How does a small protein grip a helical surface where greasy side chains sit right beside charged ones? It has to cover the leucines and valines without stranding the neighboring acids and amines, which give up contact with water when buried. That is the problem posed by this site on glutamyl-tRNA amidotransferase from Campylobacter concisus, and the binder here is an 88-residue, three-helix minibinder. Every structure and effect below is a computed prediction, with no experiment to confirm it.

Target sequence: KICNGISQADAELVKQQVAINTALANENETKVKAFHEIVDEKTKHLLYFQNAALRNQKKADEMLEMSDRIADVEAHSRITARNKETVLGREADMVINNANVQSEQKIIIERKELKSE

Starting binder: SEEREEMQKRSLRNAVALILMRAYNSDDFESVEDLKEKVKERVRNALDYLEEEFAGAEVVQRILRTFRKYADEMVDEVVDEFAEEYLN

Computed backbone of the complex, before any changes:
């Protein structure tokens, strides 16, 4: 489990898709298709904002290279931190995933299945 | 089923696209082909990691096998699309 941070973060992205497919393993194909369409659209929106953050970062880097003001360095640091969150995700989002939340979600799903009869 | 496998391919595409953005931001590359190889390596390493992490989970292993089956093809497609739209 301990590898460089790059491999672990990449694996988390794949793991999210594995989790989606695992959760849908016993669902009918119509529901599977509908859910994947939602995931696809959300991914498309995320990629749009990640691309925008990357373009913004490139411009900020160019502007910093042309500046010798301490205020510009501080502003660049804030922009870089924001773009990092957009591209790599917030550190808080990675911590929110815990066993108790997953267990509660499983219980809620089981109750809905019984009610739908 | 063939339809479920197709949905798993689309799901893989999502992960590949997100990994591409990480590689583009952090890796040095000299060409679109170099970027493809870098992303393929990242996808391969991610799959290796997960195959080990979930060694006892048959459902997960089946999904990972499908992902590995289409990984290189999907990277080629995603990187070509990205390059056409954003690198020219």
């Amino acid at each position: 489990k301990i590898c460089n941070g790059i491999s672990q973060a990449d694996a988390e992205l794949v793991k999210q898709q594995v989790a989606i497919n695992t959760a849908l393993a016993n669902e009918n194909e119509t529901k599977v298709k509908a859910f994947h369409e939602i995931v696809d659209e959300k991914t498309k929106h995320l990629l749009y904002f990640q691309n925008a953050a990357l373009r913004n970062q490139k411009k900020a880097d160019e502007m910093l290279e042309m500046s010798d003001r301490i205020a510009d360095v501080e502003a660049h640091s804030r922009i870089t931190a924001r773009n990092k969150e957009t591209v790599l995700g917030r550190e808080a989002d990675m911590v929110i995933n815990n066993a108790n939340v997953q267990s509660e979600q499983k219980i809620i799903i089981e109750r809905k299945e019984l009610k739908s009869e | 089923s063939e339809e479920r496998e197709e949905m798993q391919k689309r799901s893989l595409r999502n992960a590949v696209a997100l990994i591409l953005m990480r590689a583009y931001n952090s890796d040095d590359f000299e060409s679109v082909e170099d970027l493809k190889e870098k992303v393929k390596e990242r996808v391969r390493n991610a799959l290796d990691y997960l195959e080990e992490e979930f060694a006892g989970a048959e459902v997960v292993q089946r999904i990972l096998r499908t992902f590995r089956k289409y990984a290189d093809e999907m990277v080629d497609e995603v990187v070509d699309e990205f390059a056409e739209e954003y690198l020219n």

Each candidate is built from the best design so far, the parent sequence, and compared with it. All changes are in the binder.

## Candidate 1: F54Y

Phe54, in the binder's second helix, rests against target Lys15. With tyrosine there, predicted affinity is essentially unchanged. The ring keeps its contact and gains a hydrogen bond to Lys15, which may be worth little more than the bonds to water it replaces. The parent sequence stands.

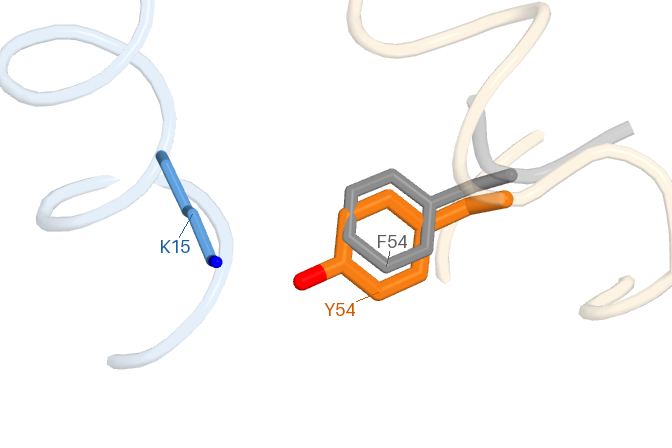
F54Y beside target Lys15, with the old side chain in gray, the new one in orange and the target in blue. These views use one predicted model apiece and draw its polar contacts as dashes; the text follows the consensus of the predictions, so the two can differ.

## Candidate 2: L18A

Leu18, in the first helix, nestles among target Leu13, Thr43, Leu46 and Leu47. The alanine version underperforms in silico and is dropped. It yields no reliable bound structure, but a lone methyl group probably leaves this pocket underfilled.

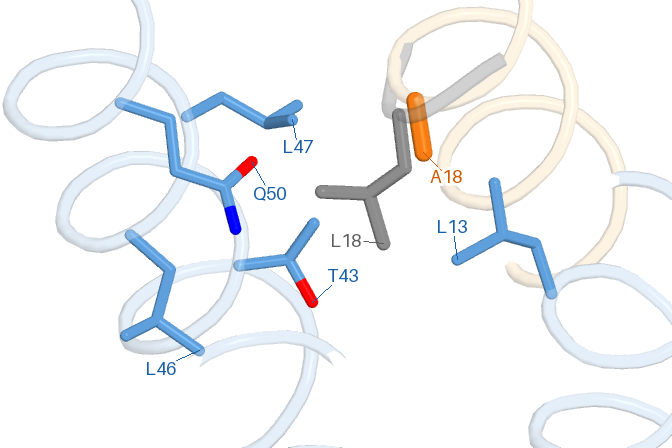
L18A with target Leu13, Thr43, Leu46 and Leu47.

## Candidate 3: F67R

In the third helix, Phe67 covers target Val14, Gln17 and Val18. Predicted affinity is far lower with arginine, so phenylalanine stays. The placement of this variant is uncertain; putting a charge against the valines is a likely cost.

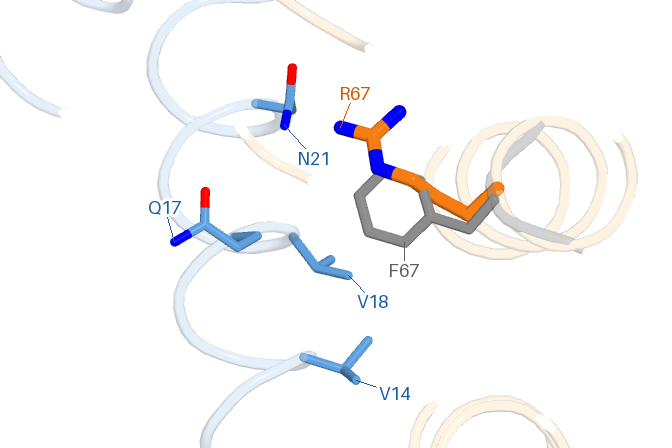
F67R overlaid on the parent's pose, near target Val14, Gln17 and Val18.

## Candidate 4: R4M/N14Q/Y49R

Binder Arg4 hydrogen-bonds to the target backbone at Leu24, Ala25 and Glu27. Binder Asn14 bonds to target Asp40 and touches Thr43, while the binder's Tyr49 lies against target Cys3 and Ala11. The combination is expected to reduce affinity sharply and is discarded. No dependable pose emerges. Methionine cannot make Arg4's backbone bonds, but any of the changes could be responsible.

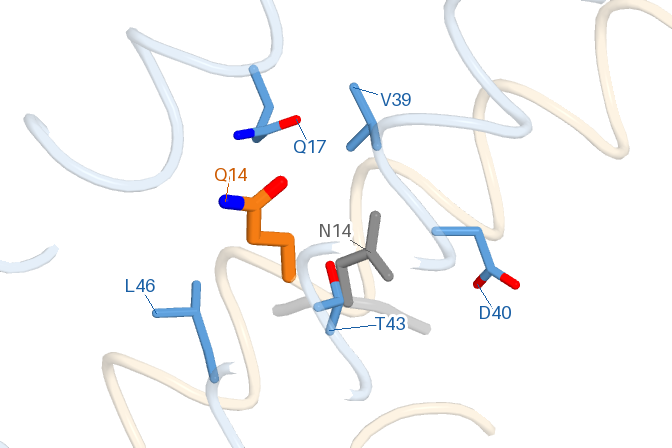
N14Q with target Gln17, Asp40 and Thr43.

## Candidate 5: A15V

Ala15, in the first helix, sits against target Val14. Valine lowers predicted affinity and is not kept. It reaches target Leu13 and Gln17 as well, but binder Leu18 loses target Thr43 and binder Ile19 loses Leu13. The branched side chain seems to wedge its neighbors away.

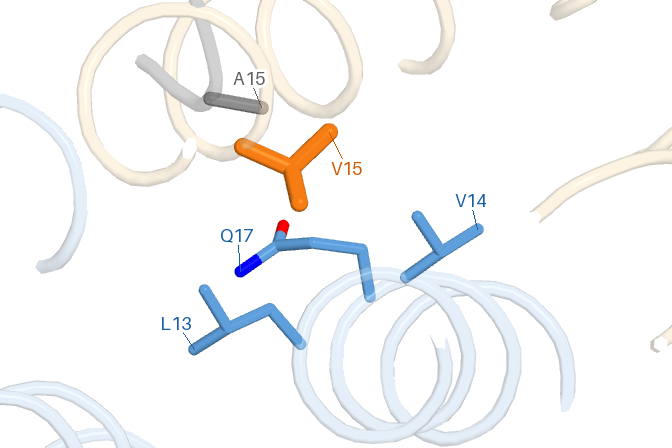
A15V among target Leu13, Val14 and Gln17.

## Candidate 6: A46S

Ala46, in the second helix, contacts target Asp10 and Ala11. Serine performs about as well in silico, leaving the parent sequence in place. It bonds to the backbone of Ala11 and touches target Val14, while binder Ser1 loses its bond to target Glu29. Either small residue appears to fit.

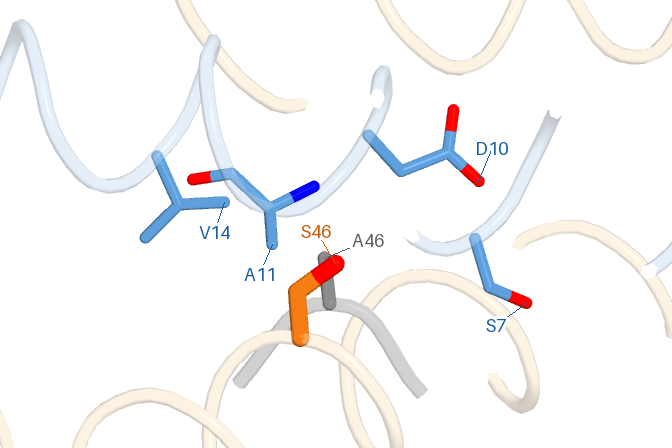
A46S near target Asp10, Ala11 and Val14.

## Candidate 7: S11H/L18R/F67I

Binder Ser11 hydrogen-bonds to target Gln17 and Asn21, Leu18 fills the leucine-lined pocket, and Phe67 covers the target's valines. This candidate underperforms badly in silico and is set aside. Its binding mode is unresolved. A charge in the pocket is a plausible problem, though the other changes cannot be excluded.

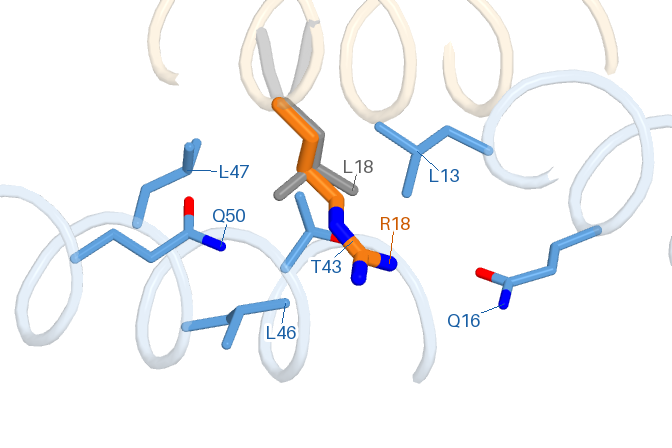
L18R overlaid on the parent's pose, among target Leu13, Thr43, Leu46 and Leu47.

## Candidate 8: N14R

Asn14, in the first helix, bonds to target Asp40 and touches Thr43. Arginine is expected to enhance affinity, and this becomes the parent sequence. Arg14 forms a salt bridge with Asp40, hydrogen-bonds to target Gln17 and His36, and lies along Val39 and Thr43, although binder Ser11 gives up its bond to Gln17. Arginine probably suits this mixed patch because its stem packs while its charged tip finds polar partners.

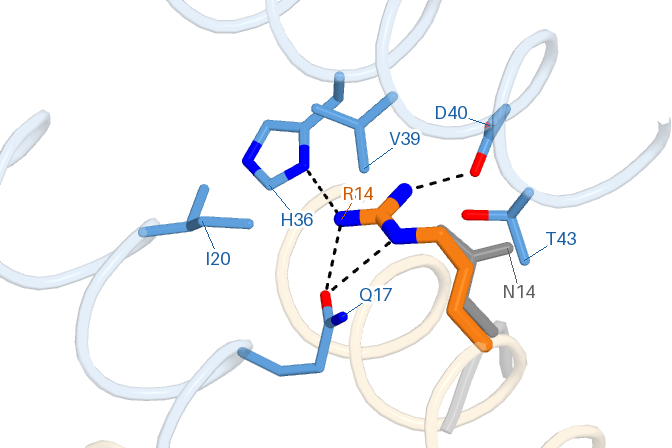
N14R with target Gln17, His36, Val39, Asp40 and Thr43.

## Candidate 9: V59I

Val59, in the third helix, only grazes target Thr22. Predicted affinity holds steady with isoleucine, which is not adopted. The extra carbon makes firmer contact with Thr22, apparently too peripheral to matter.

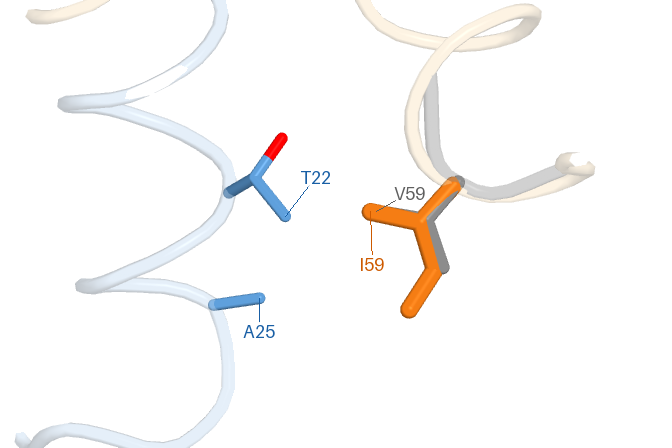
V59I near target Thr22 and Ala25.

## Candidate 10: E3F

Near the binder's N-terminus, Glu3 presses against target Glu29, acid beside acid. The phenylalanine variant outperforms in silico and is carried forward. Its ring lies across target Glu29, Val32 and Lys33. Relief of charge repulsion and added nonpolar contact may both contribute.

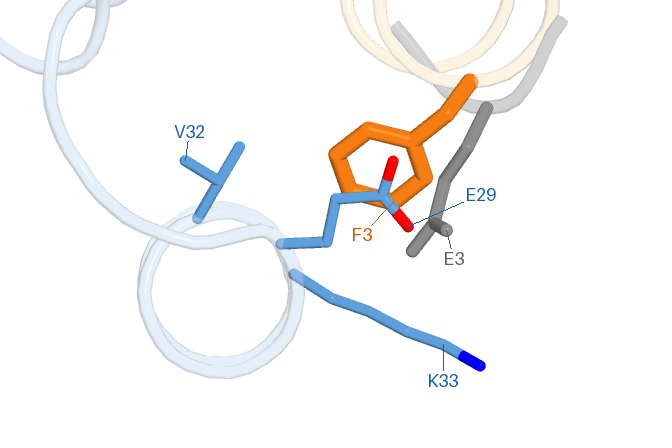
E3F against target Glu29, Val32 and Lys33.

## Candidate 11: Y86F

At the end of the third helix, Tyr86 touches target Leu54 and Arg55 and bonds to the Leu54 backbone. Removing its hydroxyl makes no real difference to predicted affinity, so tyrosine remains. Phe86 shifts to target Asn51, and binder Met21 picks up target Leu47. The hydrogen bond looks dispensable.

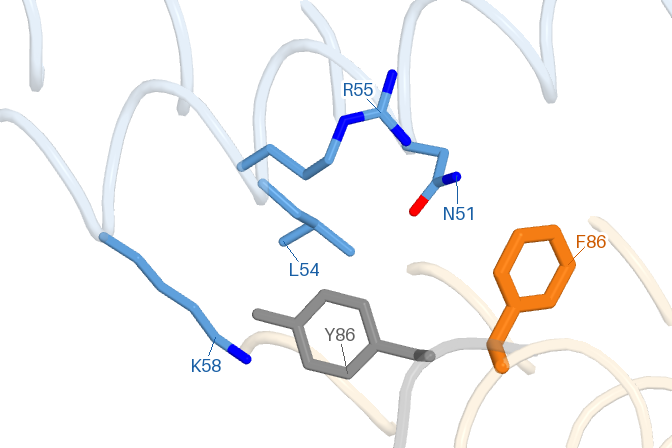
Y86F near target Asn51, Leu54 and Arg55.

## Candidate 12: L50N/E58L/I63M

Binder Leu50 contacts target Val14 and Lys15, binder Ile63 contacts target Val18 and Asn21, and binder Glu58 has no consistent partner. The result is a tie in silico, and the parent sequence is retained. Asn50 and Met63 preserve those contacts, Asn50 adds a bond to the target's Ala11 backbone, and Leu58 stays unengaged. Binder Phe67 slips off target Gln17 and Val18, so gains and losses may cancel.

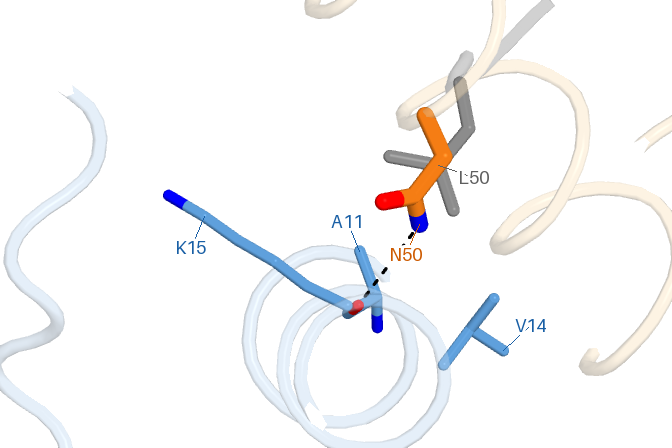
L50N with target Ala11, Val14 and Lys15.

## Candidate 13: S11G/N25M/Y86F

Binder Ser11 touches target Gln17 and bonds to Asn21. Binder Asn25, late in the first helix, contacts target Val87, and Tyr86 meets target Leu54 and Arg55. Predicted affinity is higher, and all three changes enter the parent sequence.

Met25 spreads across target Leu54, Asn83, Lys84, Val87 and Leu88. Gly11 merely brushes Gln17, and Phe86 keeps its packing. Since Y86F alone made no difference, methionine filling a largely nonpolar patch is an attractive explanation, but it is never tested apart from S11G.

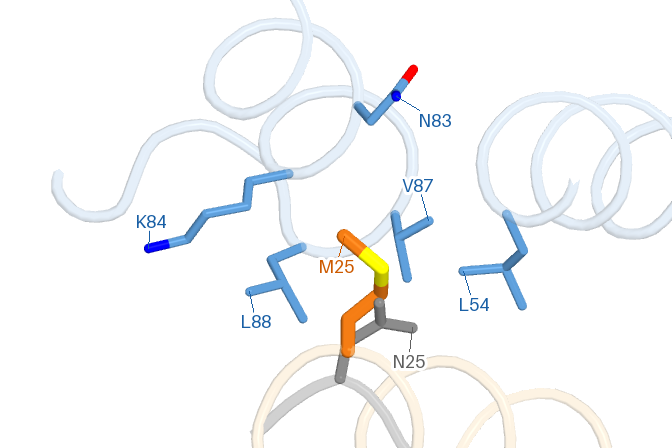
N25M among target Leu54, Asn83, Lys84, Val87 and Leu88.

## Candidate 14: L47K

The binder's own Leu47, in the second helix, makes only glancing contact with target Val14. Lysine is expected to reduce affinity greatly and is rejected. It finds no stable target partner, and binder Ala46 and Phe67 lose target Val14 and Gln17, respectively. Direct contacts hardly explain so large an effect; the charge may disturb packing between the binder's helices.

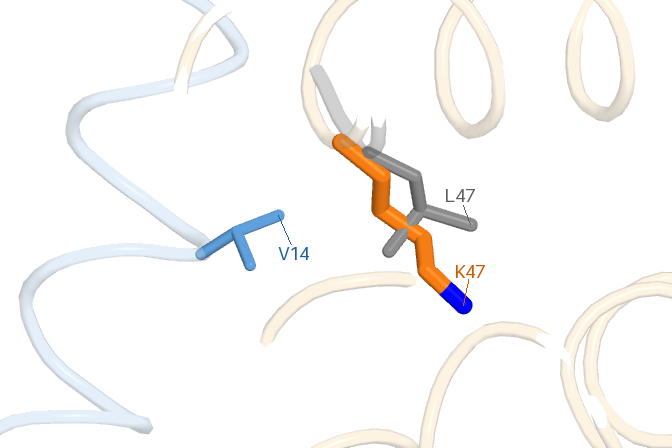
L47K near target Val14.

## Candidate 15: L47I

The same binder leucine at the edge of target Val14 now becomes isoleucine. Predicted affinity barely moves, and leucine stays. Ile47 has no steady target contact either, which suggests that this position needs nonpolar bulk to support the fold.

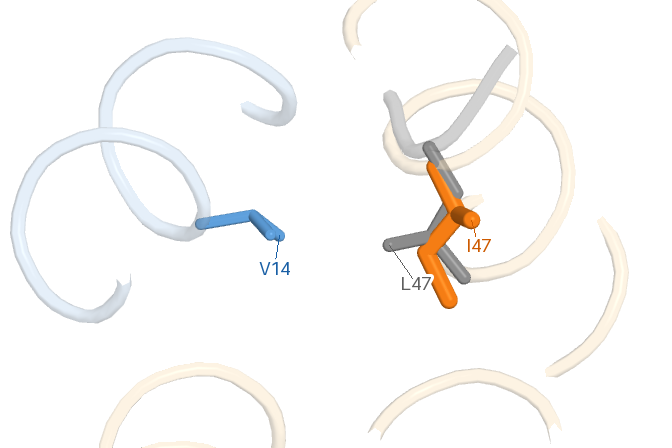
L47I near target Val14.

## Candidate 16: L18Q/S26T/L47I

Binder Leu18 occupies its pocket, while binder Ser26 and Leu47 skim target Leu88 and Val14, respectively. The trio matches the parent sequence in silico without replacing it. Gln18 still reaches target Leu13, Thr43 and Leu46, Thr26 settles on Leu88, and Ile47 stays clear of the target. Given the alanine result, size may matter more at position 18 than strict hydrophobicity, unless the accompanying changes mask a cost.

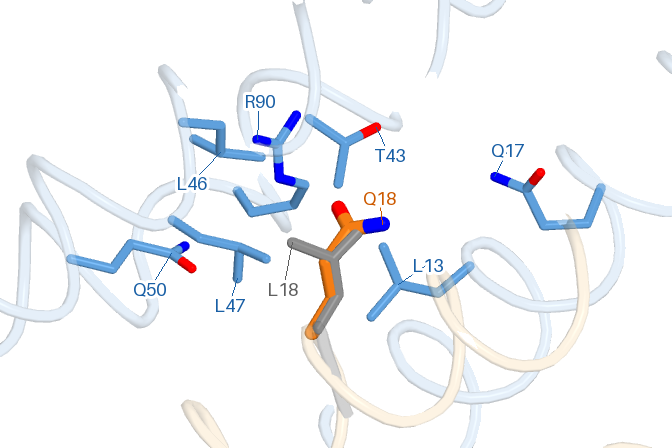
L18Q with target Leu13, Thr43, Leu46 and Leu47.

## Candidate 17: R14M/E85I/F86Y

Binder Arg14 ties together target Gln17, His36 and Asp40. Binder Glu85 just reaches target Arg55, and Phe86 rests on target Leu54 and Arg55. Predicted affinity is much lower, so none of these changes is kept.

Met14 touches target Gln17, Thr43 and Ile96 but makes no salt bridge or hydrogen bonds, and binder Leu18 loses target Thr43 and Leu47. Ile85 remains marginal, and Tyr86 bonds to target Asn51. Losing arginine's polar network is the likeliest cause, though it is not isolated here.

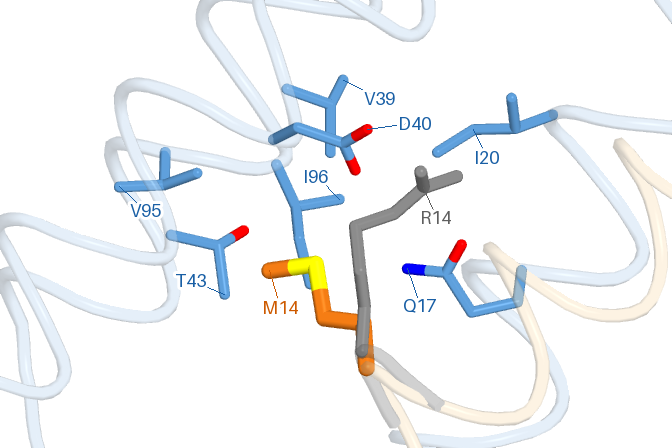
R14M with target Gln17, Asp40, Thr43 and Ile96.

## What the target wants

The best design is candidate 13, carrying E3F/S11G/N14R/N25M/Y86F. It far outperforms the starting binder in silico, with a confidently predicted interface.

Final binder: SEFREEMQKRGLRRAVALILMRAYMSDDFESVEDLKEKVKERVRNALDYLEEEFAGAEVVQRILRTFRKYADEMVDEVVDEFAEEFLN

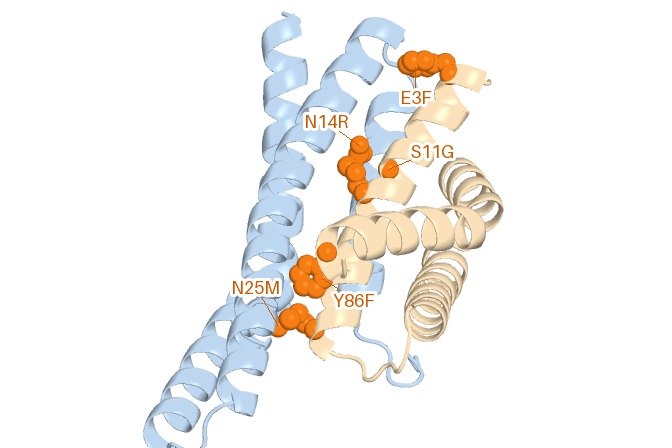
The final complex, with the target in pale blue, the binder in pale orange and the changed side chains as orange spheres.

The predictions favor a first helix that matches each patch it crosses: phenylalanine at binder position 3 over target Val32, arginine at 14 facing target Asp40, a small residue at 15, and a leucine-sized side chain at 18. Methionine at 25 appears to suit the patch around target Val87, though its evidence comes from a combined change. The modelled interface also retains binder Arg4 on the target backbone, Arg10 paired with target Asp40, and Arg22 and Arg42 paired with target Asp10.

In the other helices, the predictions favor keeping phenylalanine at binder position 67 over the target's valines and an aliphatic residue at 47. Extra hydrogen bonds at 46, 54 or 86 bring little. The things to avoid are an acid beside target Glu29, crowding at 15, an underfilled pocket at 18, and positive charge at 47 or 67.